Mutating a minibinder against a Burkholderiaceae tail fiber assembly protein

Target, a tail fiber assembly protein from Burkholderiaceae (possibly one domain of it): MKTMTVYQTDHDGCYLYPVVANELALQPDSFNIPYGAVETEPPAAASGMVAQWSNGAWATVLDNRSTALYVASTGAQYPIGGSVEVGGASVSYNGLGPIPSWLTTTAPAAPAGQ

Starting minibinder: SKEEKIKKKVKKVKKFIEKYLKKNKVEFVFEIYGNKLMVELPKLMIQISFPPWDDLIYLIIQKSKDKKEVIEFNEEEFEKEYKKEIKKHLKKII

Structure prediction before any mutation:
């Protein structure tokens, strides 16, 4: 039985893990590729990066999905994917790519005095 | 656990499809990849995916490498509709 390695992605196209796909029993030379898996091997991603499949290609992007983030104007803790109003527009950040200017990694300073 | 719930759903759906295909004398092959049930038929592949990384359940109907239909469900919709939706596609090949 023939096999091939394919590369599982998540909802955002970020690489998760390799999967071995088996040749179909009823259609030789075709393989049971799981949904969301791609046939192209992802590039190696340096620390702080993740490989993302988009528009038929891999790219490495910054991975801030586990980074503690704060709304720059208020200091409130920012959950990935949340909505924030900036200049009258609703914006959000999925944790992939550069951190937008309306967010910061700097935790808010403690209030001066009590 | 979410993993145990997924295993139970996979077994339940597999039993349903297997019973239906055997009743209608349709050739099939099952494969299970943890959170995914895959059903090979002569001219169709059906995949049901229960990804642990999101809250949706996916039914994928693949007629060829380049021809797929993807149907998304939340858990409640899936429990109410999966039999009807799967039968709809299987009837086309019986």
């Amino acid at each position: 039985m023939k096999t091939m390695t394919v590369y599982q992605t998540d909802h955002d196209g970020c690489y998760l893990y390799p999967v071995v796909a088996n040749e179909l029993a009823l259609q030789p030379d075709s393989f049971n590729i799981p949904y969301g898996a791609v046939e192209t091997e992802p590039p190696a991603a340096a620390s702080g990066m993740v490989a993302q499949w988009s528009n038929g290609a891999w790219a490495t992007v910054l991975d801030n999905r586990s980074t503690a983030l704060y709304v720059a104007s208020t200091g409130a803790q920012y959950p990935i994917g949340g909505s924030v109003e900036v200049g009258g527009a609703s914006v959000s950040y999925n944790g992939l790519g550069p951190i937008p200017s309306w967010l910061t990694t700097t935790a808010p300073a403690a209030p001066a005095g009590q | 656990s979410k993993e145990e719930k997924i295993k139970k759903k996979v077994k339940k759906v597999k039993k349903f499809i297997e019973k239906y295909l055997k009743k209608n004398k349709v050739e099939f092959v099952f494969e299970i990849y943890g959170n995914k049930l895959m059903v090979e038929l002569p001219k169709l592949m059906i995949q049901i995916s229960f990804p642990p990384w999101d809250d949706l359940i996916y039914l994928i109907i693949q007629k060829s490498k380049d021809k797929k239909e993807v149907i998304e469900f939340n858990e409640e919709e899936f429990e109410k509709e999966y039999k009807k939706e799967i039968k709809k596609h299987l009837k086309k090949i019986i």

All structures and binding effects described here were computed, and none was measured.

Trial 1. The mutations M38F and V70A left predicted affinity about the same. On the binder's second strand, Phe38 lay against the target's Asn32, Ile33 and Pro34, as methionine had, while Ala70 on the fifth strand still reached the target's Tyr35. Both nonpolar replacements thus kept their partners. The starting design remained the template, the best design so far and the basis for the next trial.

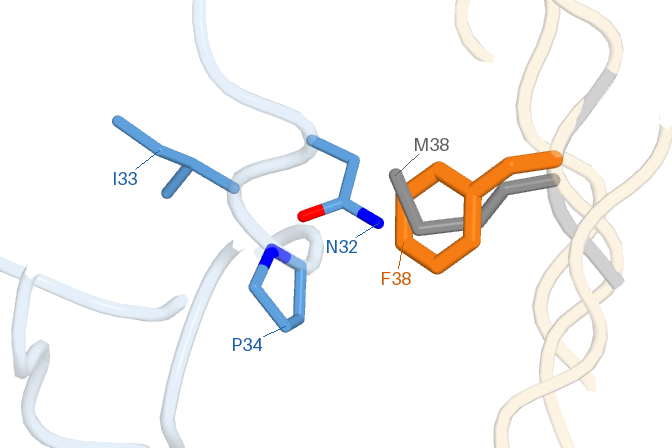
M38F beside the target's Asn32, Ile33 and Pro34, with the old side chain in gray, the new one in orange and target residues in blue. Only one of the repeated predictions is pictured each time, with dashes for its possible hydrogen bonds; a bond that most other predictions lack is treated as absent in the text.

Trial 2. W53Y was predicted to bind worse than the template. From a binder loop, Trp53 had rested against the target's Gln8, Asp10 and Leu16, whereas the tyrosine variant could not be placed reliably on the target. A single ring may cover too little of this patch to replace tryptophan's broad double ring. Trp53 was kept.

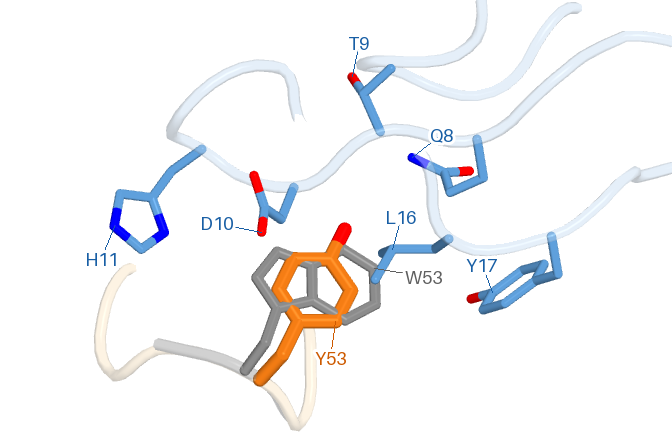
W53Y with the target's Gln8, Thr9, Asp10, His11, Leu16 and Tyr17.

Trial 3. With K36F, predicted affinity rose. Lys36, on the binder's second strand, had hydrogen-bonded to the target's Gln8 and touched Pro34; phenylalanine kept only the proline contact. Aromatic rings sit well against proline, which probably outweighed the lost bond. Elsewhere, the binder's Val29 met the target's Leu26 as Glu27 left it, and the binder's Glu31 parted from the target's Asn22. This variant became the template.

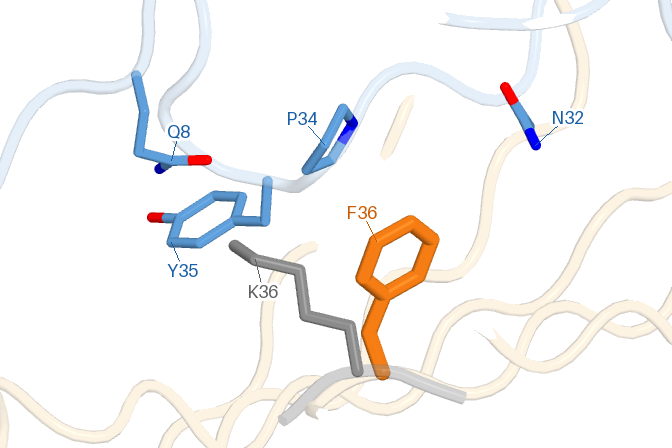
K36F with the target's Gln8, Asn32, Pro34 and Tyr35.

Trial 4. W53E came out far behind in the prediction. In the current template, the binder's Trp53 covered the target's Tyr17 as well as Gln8, Asp10 and Leu16, but glutamate gave no dependable binding arrangement. It removed a large nonpolar surface and may also have brought a negative charge close to Asp10. The template was unchanged.

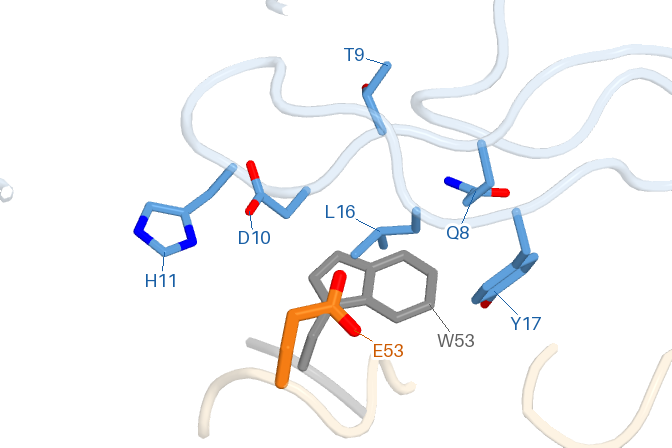
W53E near the target's Gln8, Thr9, Asp10, His11, Leu16 and Tyr17.

Trial 5. F36Y made no real difference to predicted binding. The binder's new tyrosine leaned on the target's Pro34 just as phenylalanine had, and its hydroxyl found no hydrogen-bond partner on the target. The binder's Glu27 regained contact with the target's Leu26. The ring seemed to be what mattered at position 36, and Phe36 stayed.

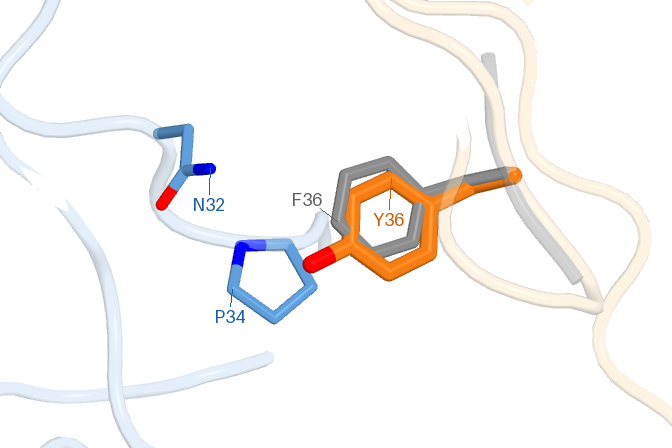
F36Y beside the target's Asn32 and Pro34.

Trial 6. The pair Y33F and Q47I was far inferior by the score. Tyr33, on the binder's first strand, had touched and hydrogen-bonded to the target's Asn32. Gln47, on the third, had bonded to the target's backbone at Ile33 and Tyr35 while lying against Pro34 and Tyr35. Neither new side chain could make such bonds, and the variant's position on the target was uncertain. This trial could not divide the loss between the mutations, and both were dropped.

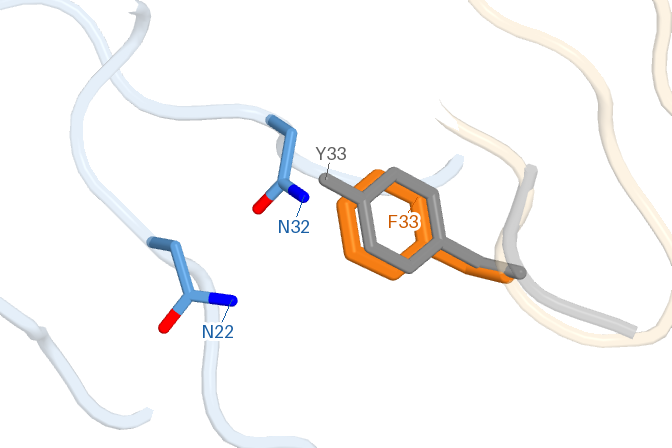
Y33F with the target's Asn22 and Asn32, the variant laid onto the earlier design's pose.

Trial 7. Predicted affinity fell sharply with W53I and I60F. The binder's Trp53 had spanned the target's Gln8, Asp10, Leu16 and Tyr17, and Ile60, on the fourth strand, had touched the target's Tyr35. No trustworthy complex emerged after the change. Isoleucine may have been too small for the first site, or phenylalanine too bulky for the second. Neither was retained.

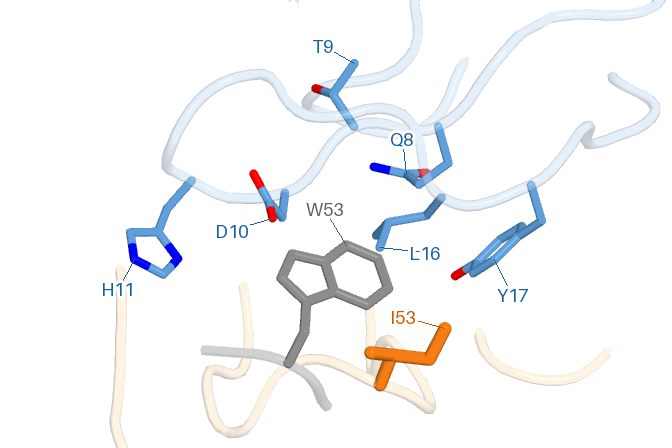
W53I with the target's Gln8, Thr9, Asp10, His11, Leu16 and Tyr17.

Trial 8. W53A had a strongly negative predicted effect. Cutting the binder's side chain back to a methyl group removed the rings that had covered the target's Gln8, Asp10, Leu16 and Tyr17, and the variant had no reliable placement. Because alanine added neither charge nor bulk, the result suggested that the tryptophan's own contacts were important. The template stood.

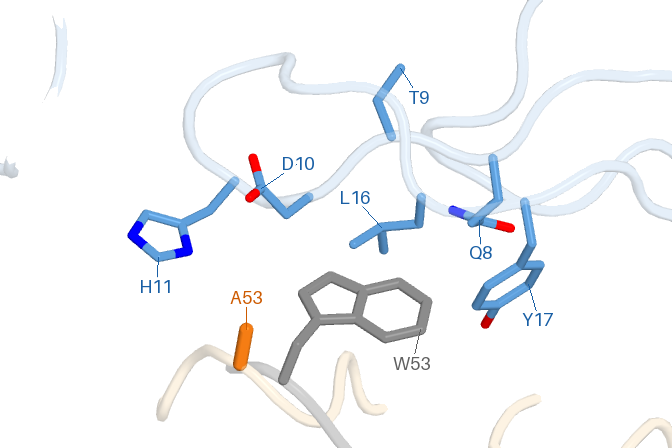
W53A facing the target's Gln8, Thr9, Asp10, His11, Leu16 and Tyr17.

Trial 9. E31Y came out ahead in the prediction. Glu31, on the binder's first strand, had offered only a hydrogen bond to the target's Asn32. Tyrosine instead lay against Leu24 and Asn32 and bonded to the backbone of Ala25, so its ring and polar tip probably both suited this target loop. Among other shifts, the binder's Tyr33 gained a bond to the target's Asn22, and its Gln47 lost side-chain packing with the target's Tyr35. E31Y joined K36F in the template.

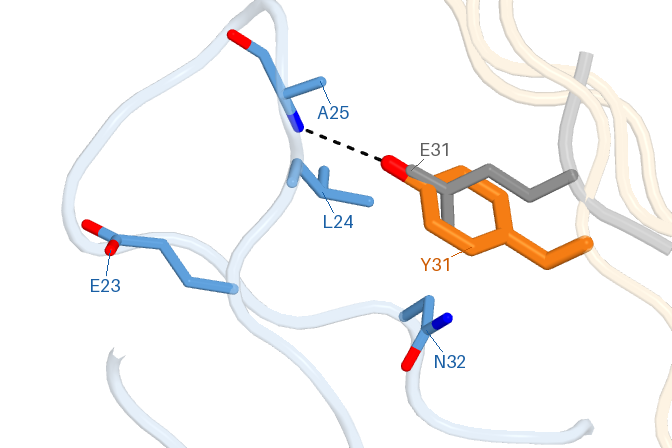
E31Y with the target's Glu23, Leu24, Ala25 and Asn32.

Trial 10. Together, L41T and W53R were predicted to bind worse. Binder position 41, on the second strand, kept its hydrogen bond to the target's Gln27, which came from the main chain. Arg53 only grazed the target's Leu16, abandoning the rest of tryptophan's patch. The binder also lost Pro42's backbone bond to Gln27 and Tyr58's contacts with the target's His11 and Tyr35. Earlier results made W53R the likelier cause, though it was not isolated. Both mutations were discarded.

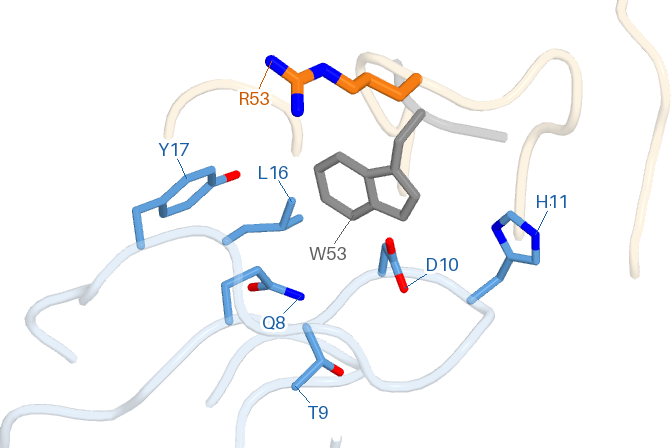
W53R with the target's Gln8, Thr9, Asp10, His11, Leu16 and Tyr17.

Trial 11. K43N was roughly neutral by the score. This binder loop position made only a glancing contact with the target's Gln27, whether it held lysine or asparagine. Its charge and length apparently mattered little at the rim of the interface, and the template kept Lys43.

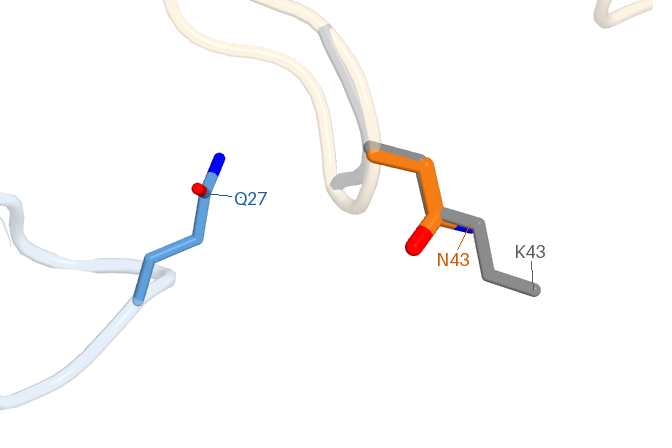
K43N beside the target's Gln27.

Trial 12. Q47L with Y58F fell far behind the template in the prediction. Leucine lacked the amide with which the binder's Gln47 had bonded to the target's backbone at Ile33 and Tyr35. On the binder's fourth strand, Tyr58 had touched Tyr35 and bonded to the target's His11, using a hydroxyl that phenylalanine lacked. The resulting complex was too uncertain to interpret. Either polar group might have been missed, and neither mutation was carried forward.

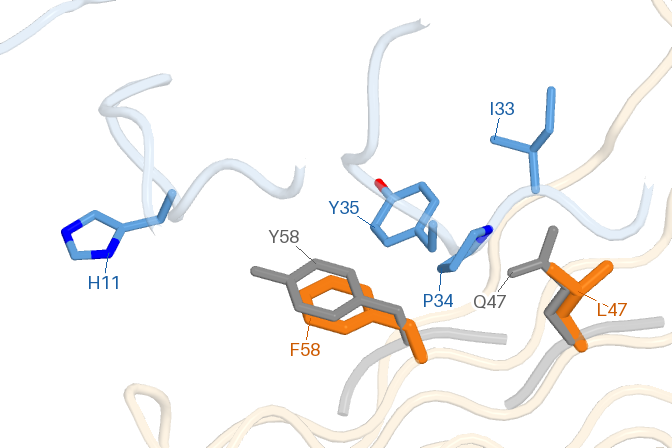
Q47L and Y58F with the target's His11, Ile33, Pro34 and Tyr35.

Trial 13. Q47I alone caused a large drop in predicted affinity. Glutamine had bonded to the target's backbone at Ile33 and Tyr35 and touched Pro34, but isoleucine made no lasting target contact. The binder's Met38, Met45 and Tyr58 also lost contacts, with the target's Pro34, Asn32 and His11 respectively. A nonpolar side chain probably left the target's backbone groups unsatisfied, which could also explain trials 6 and 12. Gln47 stayed.

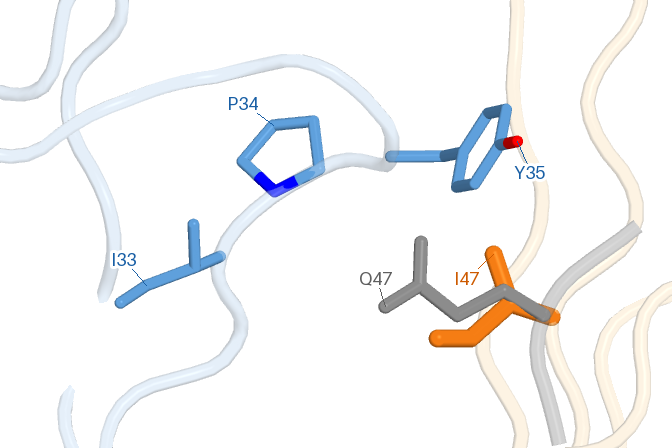
Q47I with the target's Ile33, Pro34 and Tyr35.

Trial 14. D54S was inferior by the score. The binder's loop residue Asp54 had only brushed the target's His11, and serine lost even that, while the bond between the binder's Tyr58 and His11 disappeared. Aspartate may have attracted the histidine or steadied the loop carrying Trp53, though so faint a contact explained little by itself. The mutation was not adopted.

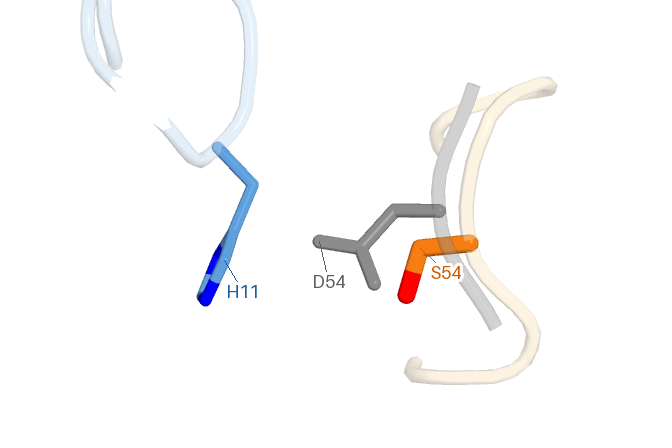
D54S near the target's His11.

Trial 15. Predicted binding improved with Y33Q and M38W. The binder's Gln33 bonded to the backbone of the target's Val20, replacing tyrosine's contacts with Asn22 and Asn32. Trp38 covered the target's Asn32, Ile33 and Pro34, where methionine in this template had reached only Asn32 and Pro34. The binder's Gln47 regained packing with the target's Tyr35, while its Met45 left Asn32 and its Tyr58 lost the bond to His11. The backbone bond, the broader ring or both may have helped, and the pair entered the template together.

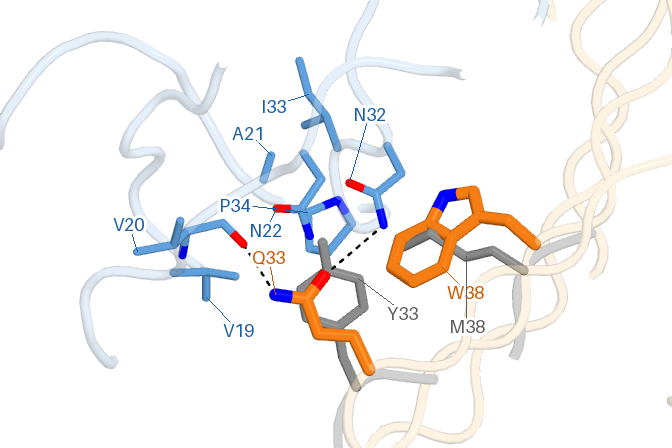
Y33Q and M38W with the target's Val19, Val20, Ala21, Asn22, Asn32, Ile33 and Pro34.

Trial 16. S49A had a positive predicted effect. On the binder's third strand, serine and alanine alike made only marginal contact with the target's Tyr35, so the local contacts did not explain the gain. Farther away, the binder's Glu40 settled against the target's Gln27 and the backbone of Leu44 bonded to it, while Val29 left the target's Ala25. A small shift in the binder's seating was one possible reason. S49A was added to the template.

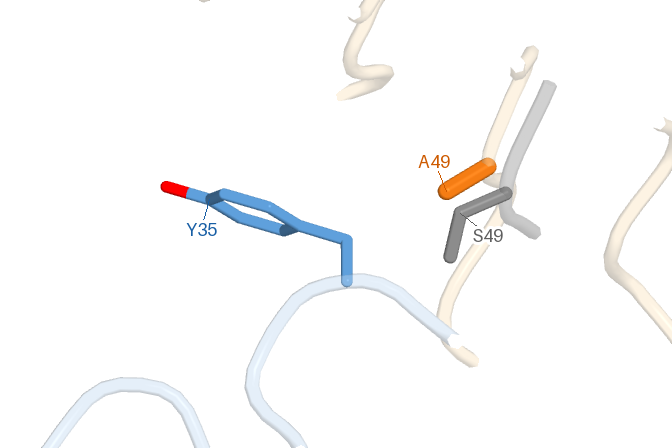
S49A beside the target's Tyr35.

Trial 17. Predicted affinity fell with E27Q and W53E. In its loop, binder residue 27 touched the target's Leu26 both before and after. Glu53, however, traded tryptophan's coverage of the target's Gln8, Asp10, Leu16 and Tyr17 for a faint contact with Asp10, and the binder's Leu44 lost its backbone bond to the target's Gln27. W53E was the probable cause, given trial 4, although this decline was smaller. Neither mutation was kept.

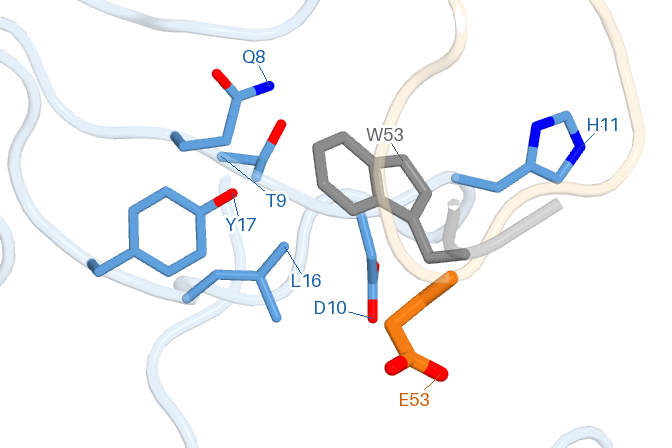
W53E with the target's Gln8, Thr9, Asp10, His11, Leu16 and Tyr17.

Trial 18. P42K came out level with the template in the prediction. The binder's loop proline had rested against the target's Leu26, whereas lysine merely skimmed Leu26 and Gln27. The proline contact seemed dispensable, perhaps because the binder's Glu27, Val29 and Glu40 also covered that leucine. Pro42 remained.

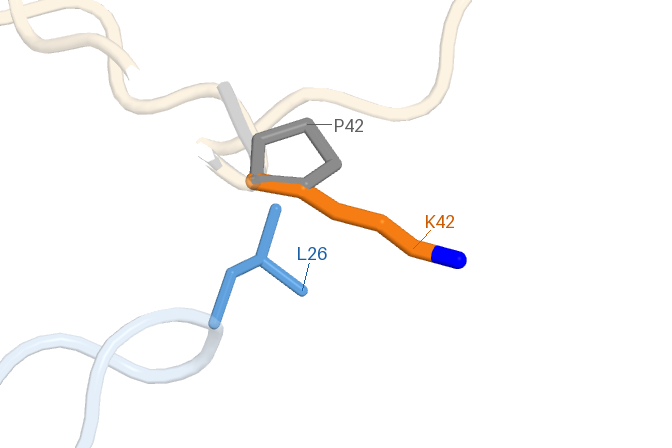
P42K beside the target's Leu26.

Trial 19. Q47W was predicted to bind much worse. The binder's glutamine had bonded to the target's backbone at Ile33 and Tyr35 and fitted against Pro34 and Tyr35, but with tryptophan no binding arrangement could be trusted. As with isoleucine, the amide was gone, and the large rings may have crowded the site too. The mutation was rejected.

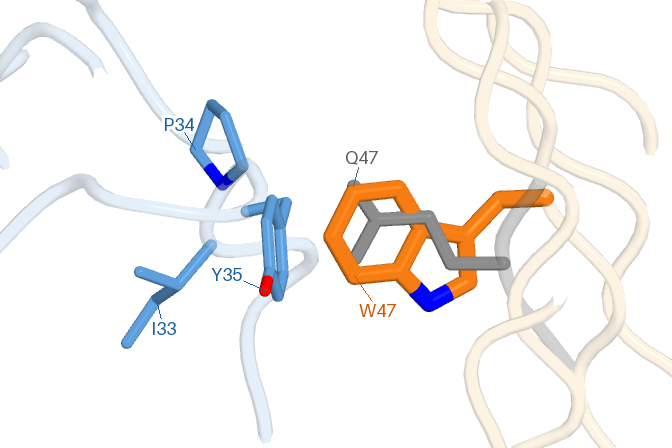
Q47W with the target's Ile33, Pro34 and Tyr35.

The best design overall came from trial 16 and carried E31Y, Y33Q, K36F, M38W and S49A. It was far superior to the starting design by the score, and its interface was predicted with confidence.

Final design: SKEEKIKKKVKKVKKFIEKYLKKNKVEFVFYIQGNFLWVELPKLMIQIAFPPWDDLIYLIIQKSKDKKEVIEFNEEEFEKEYKKEIKKHLKKII

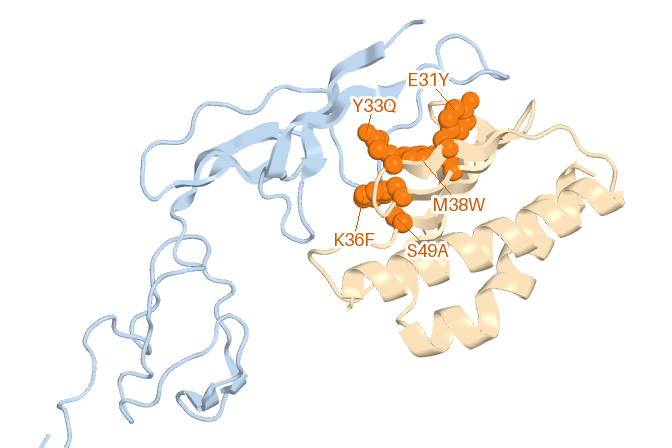
The whole final complex, with the target in pale blue, the binder in pale orange and side chains that differ from the start as orange spheres.

Against this target, the predictions most clearly favored two residues that the binder had from the start. Position 53 called for tryptophan, spread over the target's Gln8, Asp10, Leu16 and Tyr17. Position 47 called for glutamine, hydrogen-bonded to the target's backbone at Ile33 and Tyr35. Every variant that replaced either one came out behind.

Around these anchors, the predictions favored aromatic rings and bonds to the target's backbone. Phenylalanine or tyrosine suited binder position 36 against the target's Pro34, and tyrosine suited position 31 at the target's Leu24 and Ala25. Gln33, bonded to the target's Val20, and Trp38, covering Asn32 through Pro34, were favored as a pair. Alanine was preferred to serine at position 49, for unclear reasons. The binder's Glu40 bonded to the target's backbone from Ala25 through Gln27 but was never varied, and Tyr58, Ile60 and Val70 lay against the target's Tyr35 but were never varied alone.

Lysine at binder position 42 and asparagine at 43 were tolerated without predicted gain. The changes to avoid, by these predictions, were a smaller or charged side chain at 53, a nonpolar or bulky one at 47, and serine in place of Asp54 near the target's His11.